# Side-chain changes in a minibinder against a halobacterial methyltransferase

The starting design is a 63-residue minibinder with three strands and two helices. It lays its third strand along a strand of the target, 2-heptaprenyl-1,4-naphthoquinone methyltransferase from Halobacteria.

Target sequence: MTALEDPPEDGSEVFPREPTNWNAADAPPGPIATVPRSKAAASEWYDALSGWYDAIADPFERSARATGLDVLDAAPGERVLDVGCGTGTALVSIANNVGPNGTAVGIDLADGMCRESRRALAATGLDPGIVIAGDAATMPVRTGAFDALFASFVLELFDTPDILDVLAEWRRVLAPDGRLCVVSLSRRDDGPVTRLYESVHDRFPTKVDCRPIYVRDTLREAGFRIAETRDERAWRLPVEVVLCRPN

Starting design: MEPAFRVRVTLFTKKGVKTFEMYTDAPIIAEFIKKNKDKLEEFGYDPLDPDDYLRIDVLERLD

Predicted structure:
């Protein structure tokens, strides 16, 4: 048996033909440049800020996240994606709810968040391998792969021109009878606290990287129908929890 | 009939960072890890170690 050649019979080969030695350093340059370590240095700065932000943000988000998980109502045997899984608090709950016959997956753009969520899973005896770093706007996920998506304080992180494309991608990965539960800062209540928060965000967009949005209108425009809504607050800021389904 | 992806996979392991490109039809990360377990472990990736992780970037979607 040659250890240098995989048998082709089960189709497990993941490279284009030819290479029997797996050397990522020899991969041809694609239309996208090799990801250099310098992006990792920028990520380290964002990760440090995220650690600070999460220490403040977790109490800020806790009640609304709990309402969102209740509304999502992940059930045994379901396939559920936690988009922007962050520190993994929701992902742990989802994984427990879907159980051993279901599938929970977490995706987050930030490497530091992925490490924190993997630690949270490991600490509860769950498989840390269900977390990837990746872009929720362009996911390596087949059409219709998930019964449900959960997105807590994630949608407002995308620039307004991009939100509809992001939601189109989220709709693509949902089964036709699937559901999306969004927990988001809401522009629906345009009170003084909301306007103060937006003023801070406009002044420091890279340090306060989310803003209120018109959640229900955006979801409808993206081709979802609203099934359930709940109003919540994160401290003094209005939050919407919205359950919706593809049209 | 199945969508095909060309992806860049980056493994962050105790042995260092490894990056490679591949074509995949695996639709969920758990299936990808299962299908490629031996290769990922050969590079030092441990899916059960919370300090290891992988990143997947879609380079091309073939619909």
């Amino acid at each position: 048996m040659t250890a240098l050649e995989d048998p082709p019979e089960d189709g497990s080969e993941v490279f284009p033909r030819e290479p029997t030695n797996w050397n990522a350093a020899d991969a041809p340059p694609g239309p996208i440049a090799t990801v250099p370590r310098s992006k990792a240095a920028a990520s380290e700065w964002y990760d440090a800020l995220s650690g600070w932000y999460d220490a403040i943000a977790d109490p800020f988000e806790r009640s609304a996240r709990a309402t969102g998980l209740d509304v999502l109502d992940a059930a045994p045997g379901e396939r559920v994606l936690d988009v922007g899984c962050g520190t993994g608090t929701a992902l742990v709950s989802i994984a427990n709810n879907v159980g051993p016959n279901g599938t929970a997956v977490g995706i987050d753009l930030a490497d530091g968040m992925c490490r924190e969520s993997r630690r949270a899973l490991a600490a509860t005896g769950l498989d840390p391998g269900i977390v990837i770093a990746g872009d929720a706007a362009t996911m390596p996920v087949r059409t219709g792969a998930f019964d449900a998506l959960f997105a807590s304080f994630v949608l407002e992180l995308f620039d307004t021109p991009d939100i509809l494309d992001v939601l189109a991608e989220w709709r693509r990965v949902l089964a036709p009878d699937g559901r999306l539960c969004v927990v988001s800062l809401s522009r629906r209540d345009d009170g003084p606290v909301t306007r103060l928060y937006e003023s801070v965000h406009d002044r420091f967009p890279t340090k306060v990287d989310c803003r209120p949005i018109y959640v229900r209108d955006t979801l409808r425009e993206a081709g979802f129908r609203i099934a359930e809504t709940r109003d919540e607050r994160a401290w003094r800021l209005p939050v919407e929890v919205v359950l919706c389904r593809p049209n | 009939m199945e969508p095909a992806f060309r992806v860049r996979v980056t493994l962050f392991t105790k042995k260092g960072v490894k990056t490679f490109e591949m074509y995949t039809d695996a639709p969920i990360i758990a299936e990808f890890i299962k299908k490629n377990k031996d290769k990922l472990e050969e590079f030092g990736y441990d899916p059960l170690d919370p300090d290891d992780y992988l990143r997947i970037d879609v380079l091309e979607r073939l619909d």

Binder L54 and I56 make backbone hydrogen bonds with target A133, while binder Y53 and R55 engage target D111. The preceding loop meets target R118 and R119, and binder F5 and V58 rest against target P140. All structures and shifts in binding here come from computation, not measurement. Each mutant is built on the baseline, the best design so far, and compared with it.

## Mutant 1: R to Y at position 8, F to W at 12, I to W at 28, L to V at 59

Binder I28 lies against target R79 and F146, and binder F12 grazes target D111. The other two positions have no regular partner. Per the model, these changes probably lower affinity sharply.

No reliable pose emerges. Tryptophan may be too bulky at position 28, but no single change can be blamed.

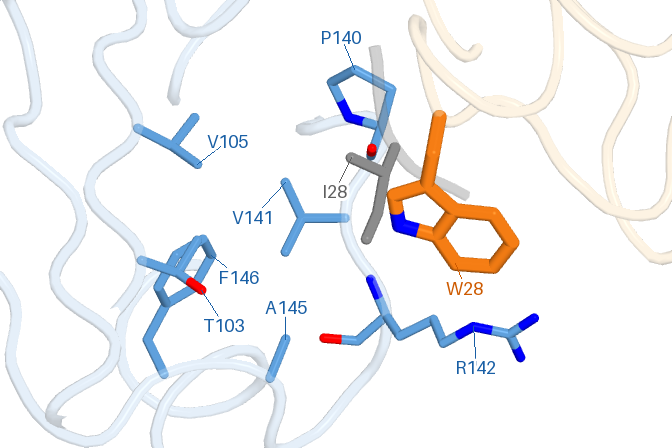
I to W at position 28 near target V105, R142 and F146, with the old side chain gray, the new one orange and the target blue. Each close-up shows one of several predicted models, with close polar atoms joined by dashes; a bond that most other predictions lack is treated as absent in the text.

## Mutant 2: F to H at position 12, K to L at 39

Binder F12 and K39 only brush target D111 and F15, respectively. Here's the takeaway for this pair: predicted binding improves, and the mutant becomes the baseline.

Binder H12 grazes target K39 and D111, and binder L39 makes no lasting contact. The pose shifts, and binder Y45 gains a hydrogen bond to target R118, so the benefit may be indirect.

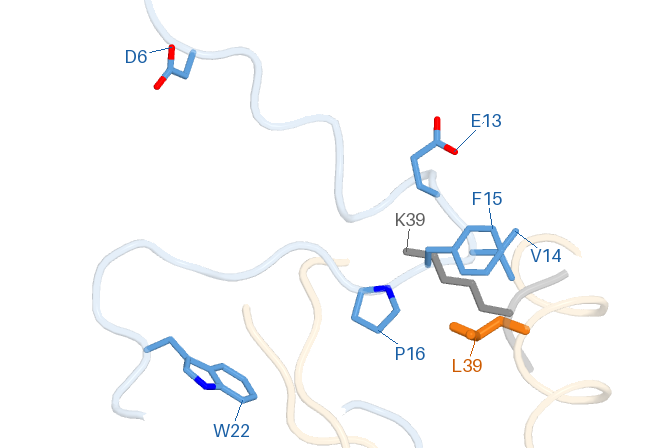
K to L at position 39, with target V14, F15 and P16.

## Mutant 3: T to I at positions 13 and 19, L to A at 48, D to N at 51

Binder D51 forms a salt bridge with target R119, while the other three contribute little contact or none. Carrying these changes, the binder is predicted to bind far worse than the baseline.

In a shifted pose, binder I19 reaches target F15 and I32. Binder N51 keeps only a hydrogen bond to target R119, and losing the charge pair may outweigh the added packing.

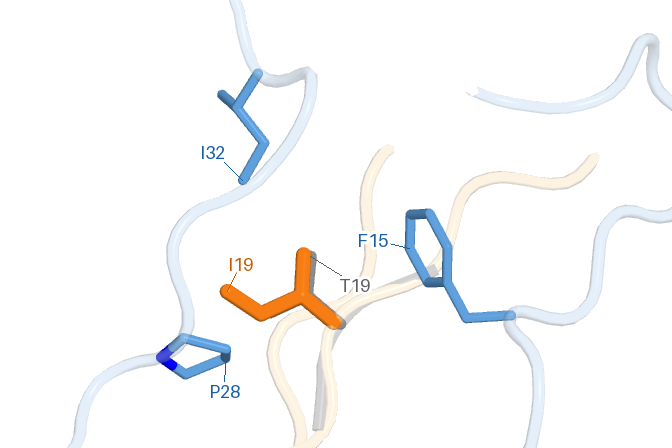
T to I at position 19 near target F15 and I32, with the old binder overlaid on the new pose.

## Mutant 4: V to N at position 17, F to E at 43, D to N at 49, Y to D at 53

Binder Y53 hydrogen-bonds to target D111 and nestles among target R115, R118 and A133. Binder D49 holds target R118 through its backbone, and positions 17 and 43 lack steady partners. Owing to these changes, the modelled complex weakens greatly.

Binder N49 retains the backbone bond, and binder D53 pairs with target R115. That salt bridge probably cannot replace the broad packing of an aromatic ring.

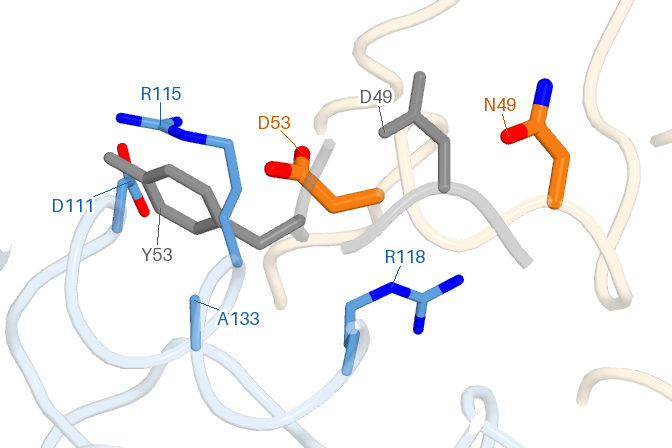
Y to D at position 53 and D to N at 49, with target D111, R115 and R118.

## Mutant 5: M to R at position 22, F to V at 43, P to F at 47, R to M at 55

Binder R55 forms a salt bridge with target D111 and a hydrogen bond to the backbone of target L109. Binder P47 has a backbone bond to target R118, and the other two have no stable contact. This set is a large predicted loss for binding.

The binder cannot be placed with confidence. One plausible cause is that methionine can make neither of arginine's polar links.

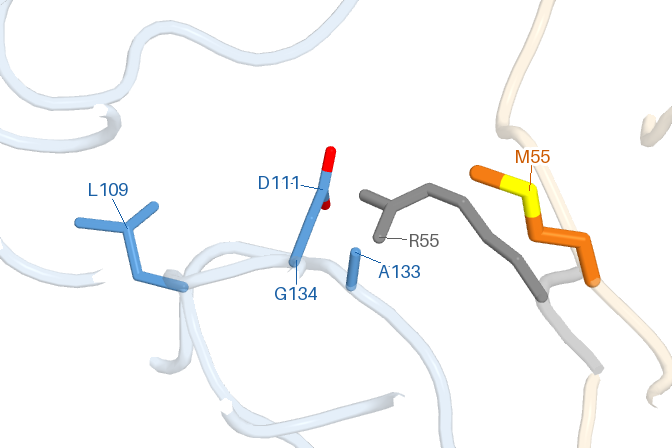
R to M at position 55, with target L109, D111 and A133.

## Mutant 6: F to T at position 5, E to V at 21, P to E at 50, R to F at 61

Binder F5 covers target P140 and V141, and binder E21 touches target W22. Binder P50 sits against target R118, R119 and A122, while binder R61 pairs with target E169. Per the model, the changes probably reduce affinity severely.

No dependable pose results. Four contacting side chains change at once, so their costs cannot be separated.

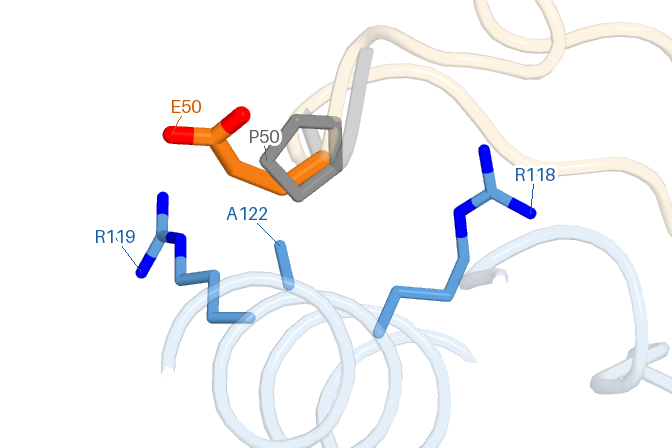
P to E at position 50 near target R118, R119 and A122, with the mutant overlaid on the earlier pose.

## Mutant 7: E to D at position 2, D to N at 38, L to H at 39, R to L at 61

Besides pairing with target E169, binder R61 leans on the like-charged target R172. Binder E2 skims target R142, and positions 38 and 39 hold no steady contact. The takeaway here is that predicted binding deteriorates.

Binder H39 finds target F15, but binder L61 loses both of arginine's partners. The salt bridge may be worth more than relief from the nearby positive charge.

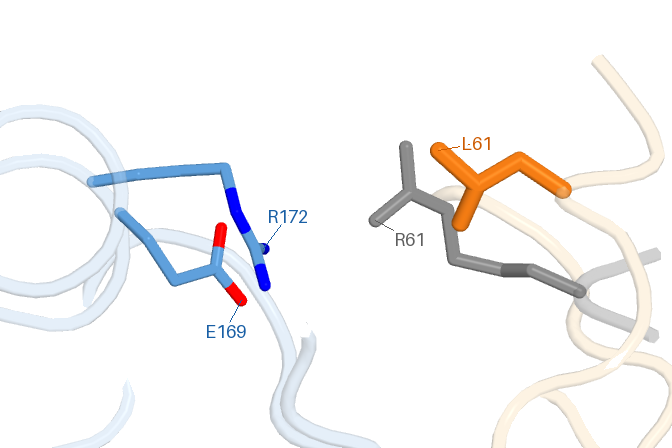
R to L at position 61, with target E169 and R172.

## Mutant 8: P to I at position 3, N to Y at 36, L to F at 39, R to K at 55

Only binder R55 has regular partners, target L109, D111 and A133. With these changes, the binder is expected to bind much less well than the baseline.

Binder Y36 and F39 pick up contacts along target V14 to P16, but binder K55 keeps only target A133. Positive charge alone seems insufficient there, perhaps because lysine lacks arginine's forked head for bonding to two partners.

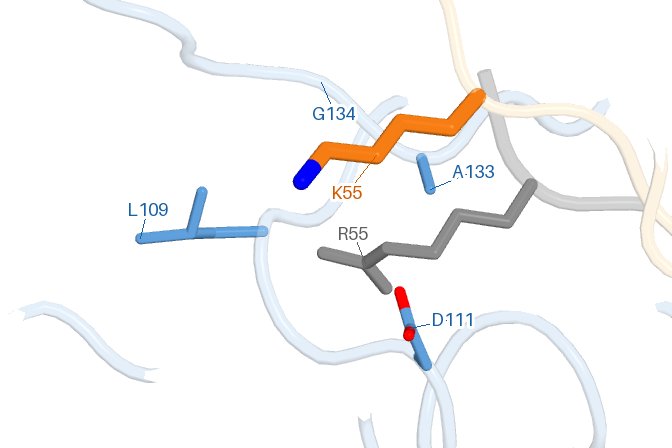
R to K at position 55, with target L109, D111 and A133.

## Mutant 9: P to K at position 3, R to K at 6, F to Q at 20, L to I at 48

Binder L48 brushes target D127 and P128, and the others have no persistent contact in this baseline. With these changes, the computed complex weakens.

The pose moves and binder I48 still grazes target P128. The contacts do not explain the loss.

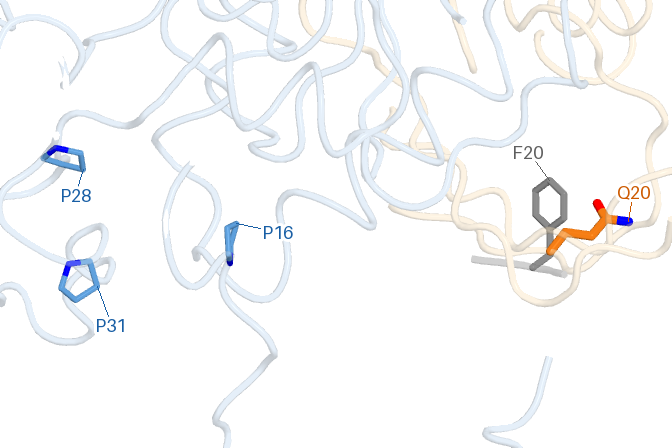
F to Q at position 20, with target P16, P28 and P31.

## Mutant 10: H to E at position 12, N to I at 36, L to W at 39, D to V at 52

Binder D52 has a backbone bond to target R118 and a salt bridge with target K39, which binder H12 just reaches. Positions 36 and 39 lack regular partners. The combination is a heavy loss for predicted binding.

Binder E12 pairs with target R115, and binder I36 and W39 meet target F15. However, binder V52 keeps only the backbone bond, and binder Y45 and Y53 lose their hold on target R118. These central losses probably outweigh the additions.

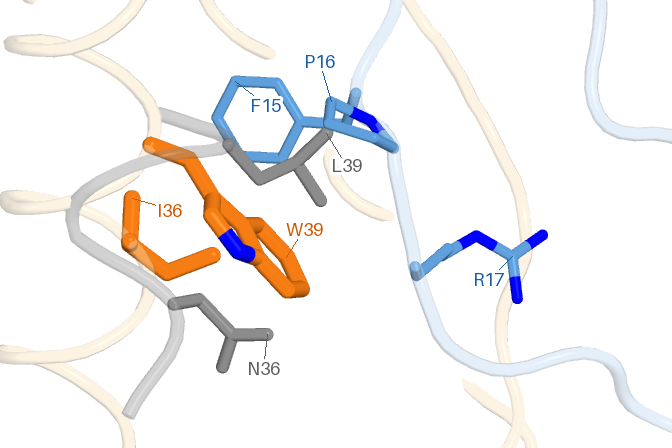
L to W at position 39 and N to I at 36 near target F15, with the old binder overlaid on the new pose.

## Mutant 11: D to E at position 25, P to I at 50

Binder D25 skims target R142, and binder P50 fits against target R118, R119 and A122. Per the model, this pair probably cuts affinity substantially.

Binder E25 has no steady partner, I50 scarcely reaches the target arginines, and binder Y45 loses its hydrogen bond. Proline's rigid ring may shape the loop to fit the target helix.

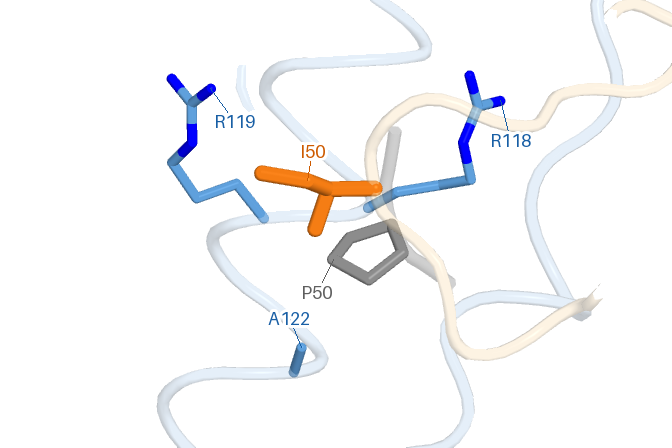
P to I at position 50, with target R118, R119 and A122.

## Mutant 12: T to D at position 13, P to Y at 47

Binder T13 lightly touches target K39, and the backbone of binder P47 bonds to target R118. Here's the takeaway for these two: modelled binding deteriorates greatly.

Binder Y47 keeps that bond, but the pose shifts. The binder's first helix gains contacts while its L54 leaves target I132. This proline may also set the loop's shape, though its effect is not isolated.

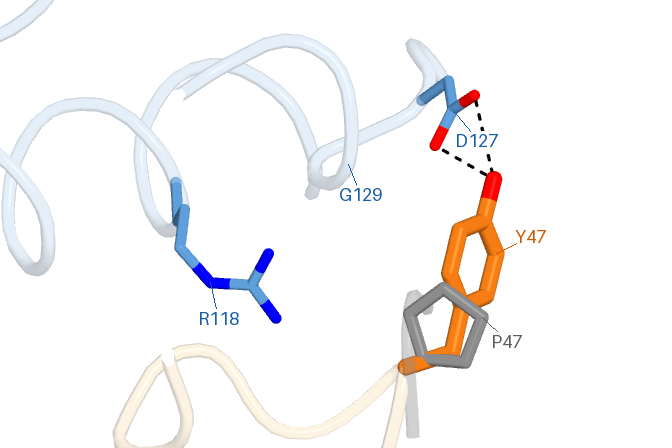
P to Y at position 47, with target R118, D127 and G129.

## Mutant 13: E to K at position 2, A to I at 26, P to L at 27, A to M at 30

Binder P27 rests on target R142, which binder E2 grazes. Binder A26 just reaches target P140, and binder A30 has no stable partner. Carrying these changes, the binder is predicted to bind better than the baseline, and replaces it.

In the new pose, binder I26 fits against target I132, P140 and V141 and makes a backbone bond to that proline. Binder M30 reaches target V105 and I130, binder K2 makes a backbone bond to target R142, and binder L27 touches only lightly. Larger nonpolar side chains probably cover this hydrophobic patch better than alanines do.

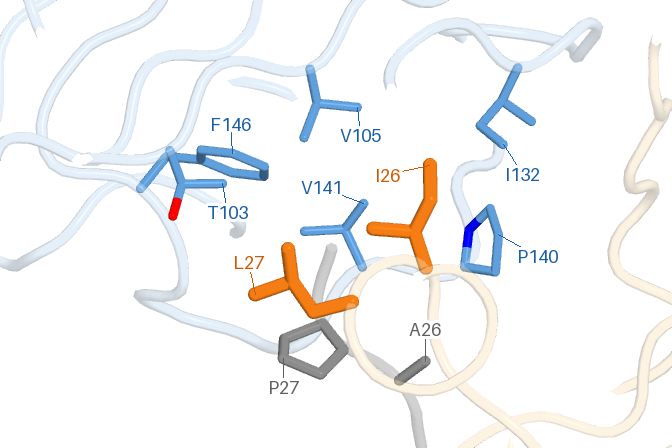
A to I at position 26 and P to L at 27 near target I132, P140 and F146, with the old binder overlaid on the new pose.

## Mutant 14: F to L at position 5, I to Q at 28, L to I at 40 and 54

Binder F5 contacts target P140 and V141, binder I28 target E13, and binder L54 target I132 and A133. Binder L40 has no regular partner. Owing to these changes, the predicted complex strengthens, making this the baseline.

Binder L5 and I54 preserve the old contacts, binder Q28 grazes target R142, and binder I40 reaches target F15. Binder Y45, R61 and D63 gain polar links to target R118, E169 and T143, respectively. The benefit may be spread over several small adjustments.

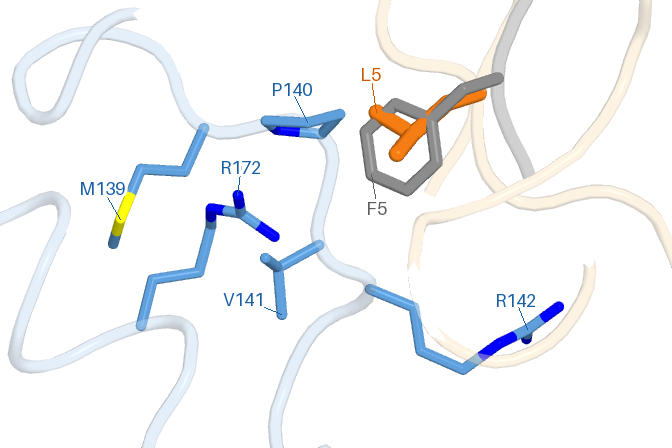
F to L at position 5, with target P140 and V141.

## Mutant 15: L to E at position 5, T to D at 24, I to N at 26, M to A at 30

Binder L5, I26 and M30 together cover target V105, I130, I132, P140, V141 and F146. Binder T24 has no lasting contact. This set is a major loss for computed binding.

Binder E5 and N26 make only glancing contact, and D24 and A30 none that lasts. Polar or small side chains probably leave the hydrophobic patch poorly covered.

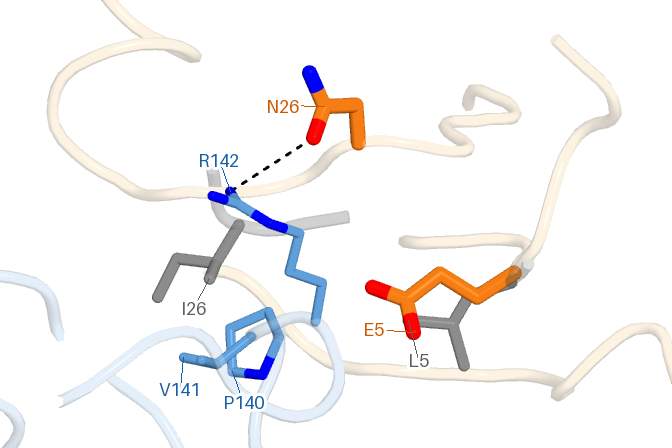
I to N at position 26 and L to E at 5 near target P140, V141 and R142, with the old binder overlaid on the new pose.

## Mutant 16: R to K at position 6, T to D at 24, F to Y at 43, D to E at 63

Binder F43 lies on target F15 and R17, and binder D63 hydrogen-bonds to target T143. The other two have no steady partners. Per the model, these changes probably leave affinity about the same, so the baseline stays.

Binder D24 and E63 gain salt bridges with target R142 and R172, respectively, and binder Y43 moves to target P19. Binder D25 loses its own bridge to target R142, so gains and losses may cancel.

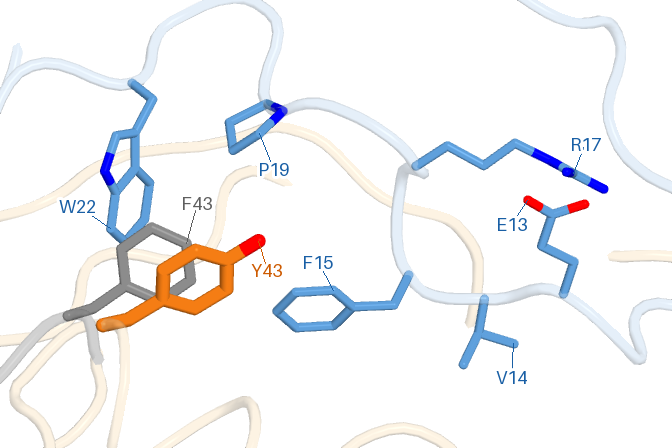
F to Y at position 43, with target F15, R17 and P19.

## The final design and what the target wants

The best design is mutant 14, which also carries the changes of mutants 2 and 13. It is predicted to bind far better than the start, with a confidently modelled interface.

Final design: MKPALRVRVTLHTKKGVKTFEMYTDILQIMEFIKKNKDLIEEFGYDPLDPDDYIRIDVLERLD

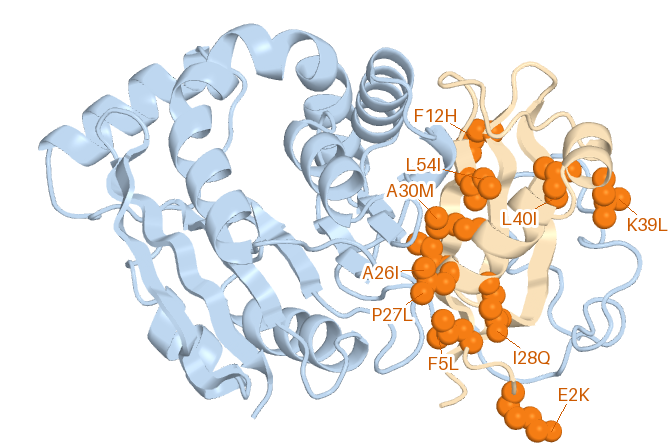
The final complex, with the target pale blue, the binder pale orange and side chains that differ from the start as orange spheres.

The predictions favor a binder strand that pairs with target A133 through positions 54 and 56, with tyrosine at 53 and arginine at 55 engaging target D111. Facing target R118 and R119, they favor a loop with prolines at 47 and 50 and aspartates at 51 and 52. Nonpolar binder residues L5, I26, M30 and V58 suit the patch around target I132 and P140, and binder R61 supplies a charge partner for target E169.

Every mutant combines changes, so these preferences are inferences. On that footing, the predictions argue against polar or small side chains over the hydrophobic patch, against replacing the loop prolines, and against lysine or methionine at 55. Extra packing near target F15 does not appear to make up for losing these anchors.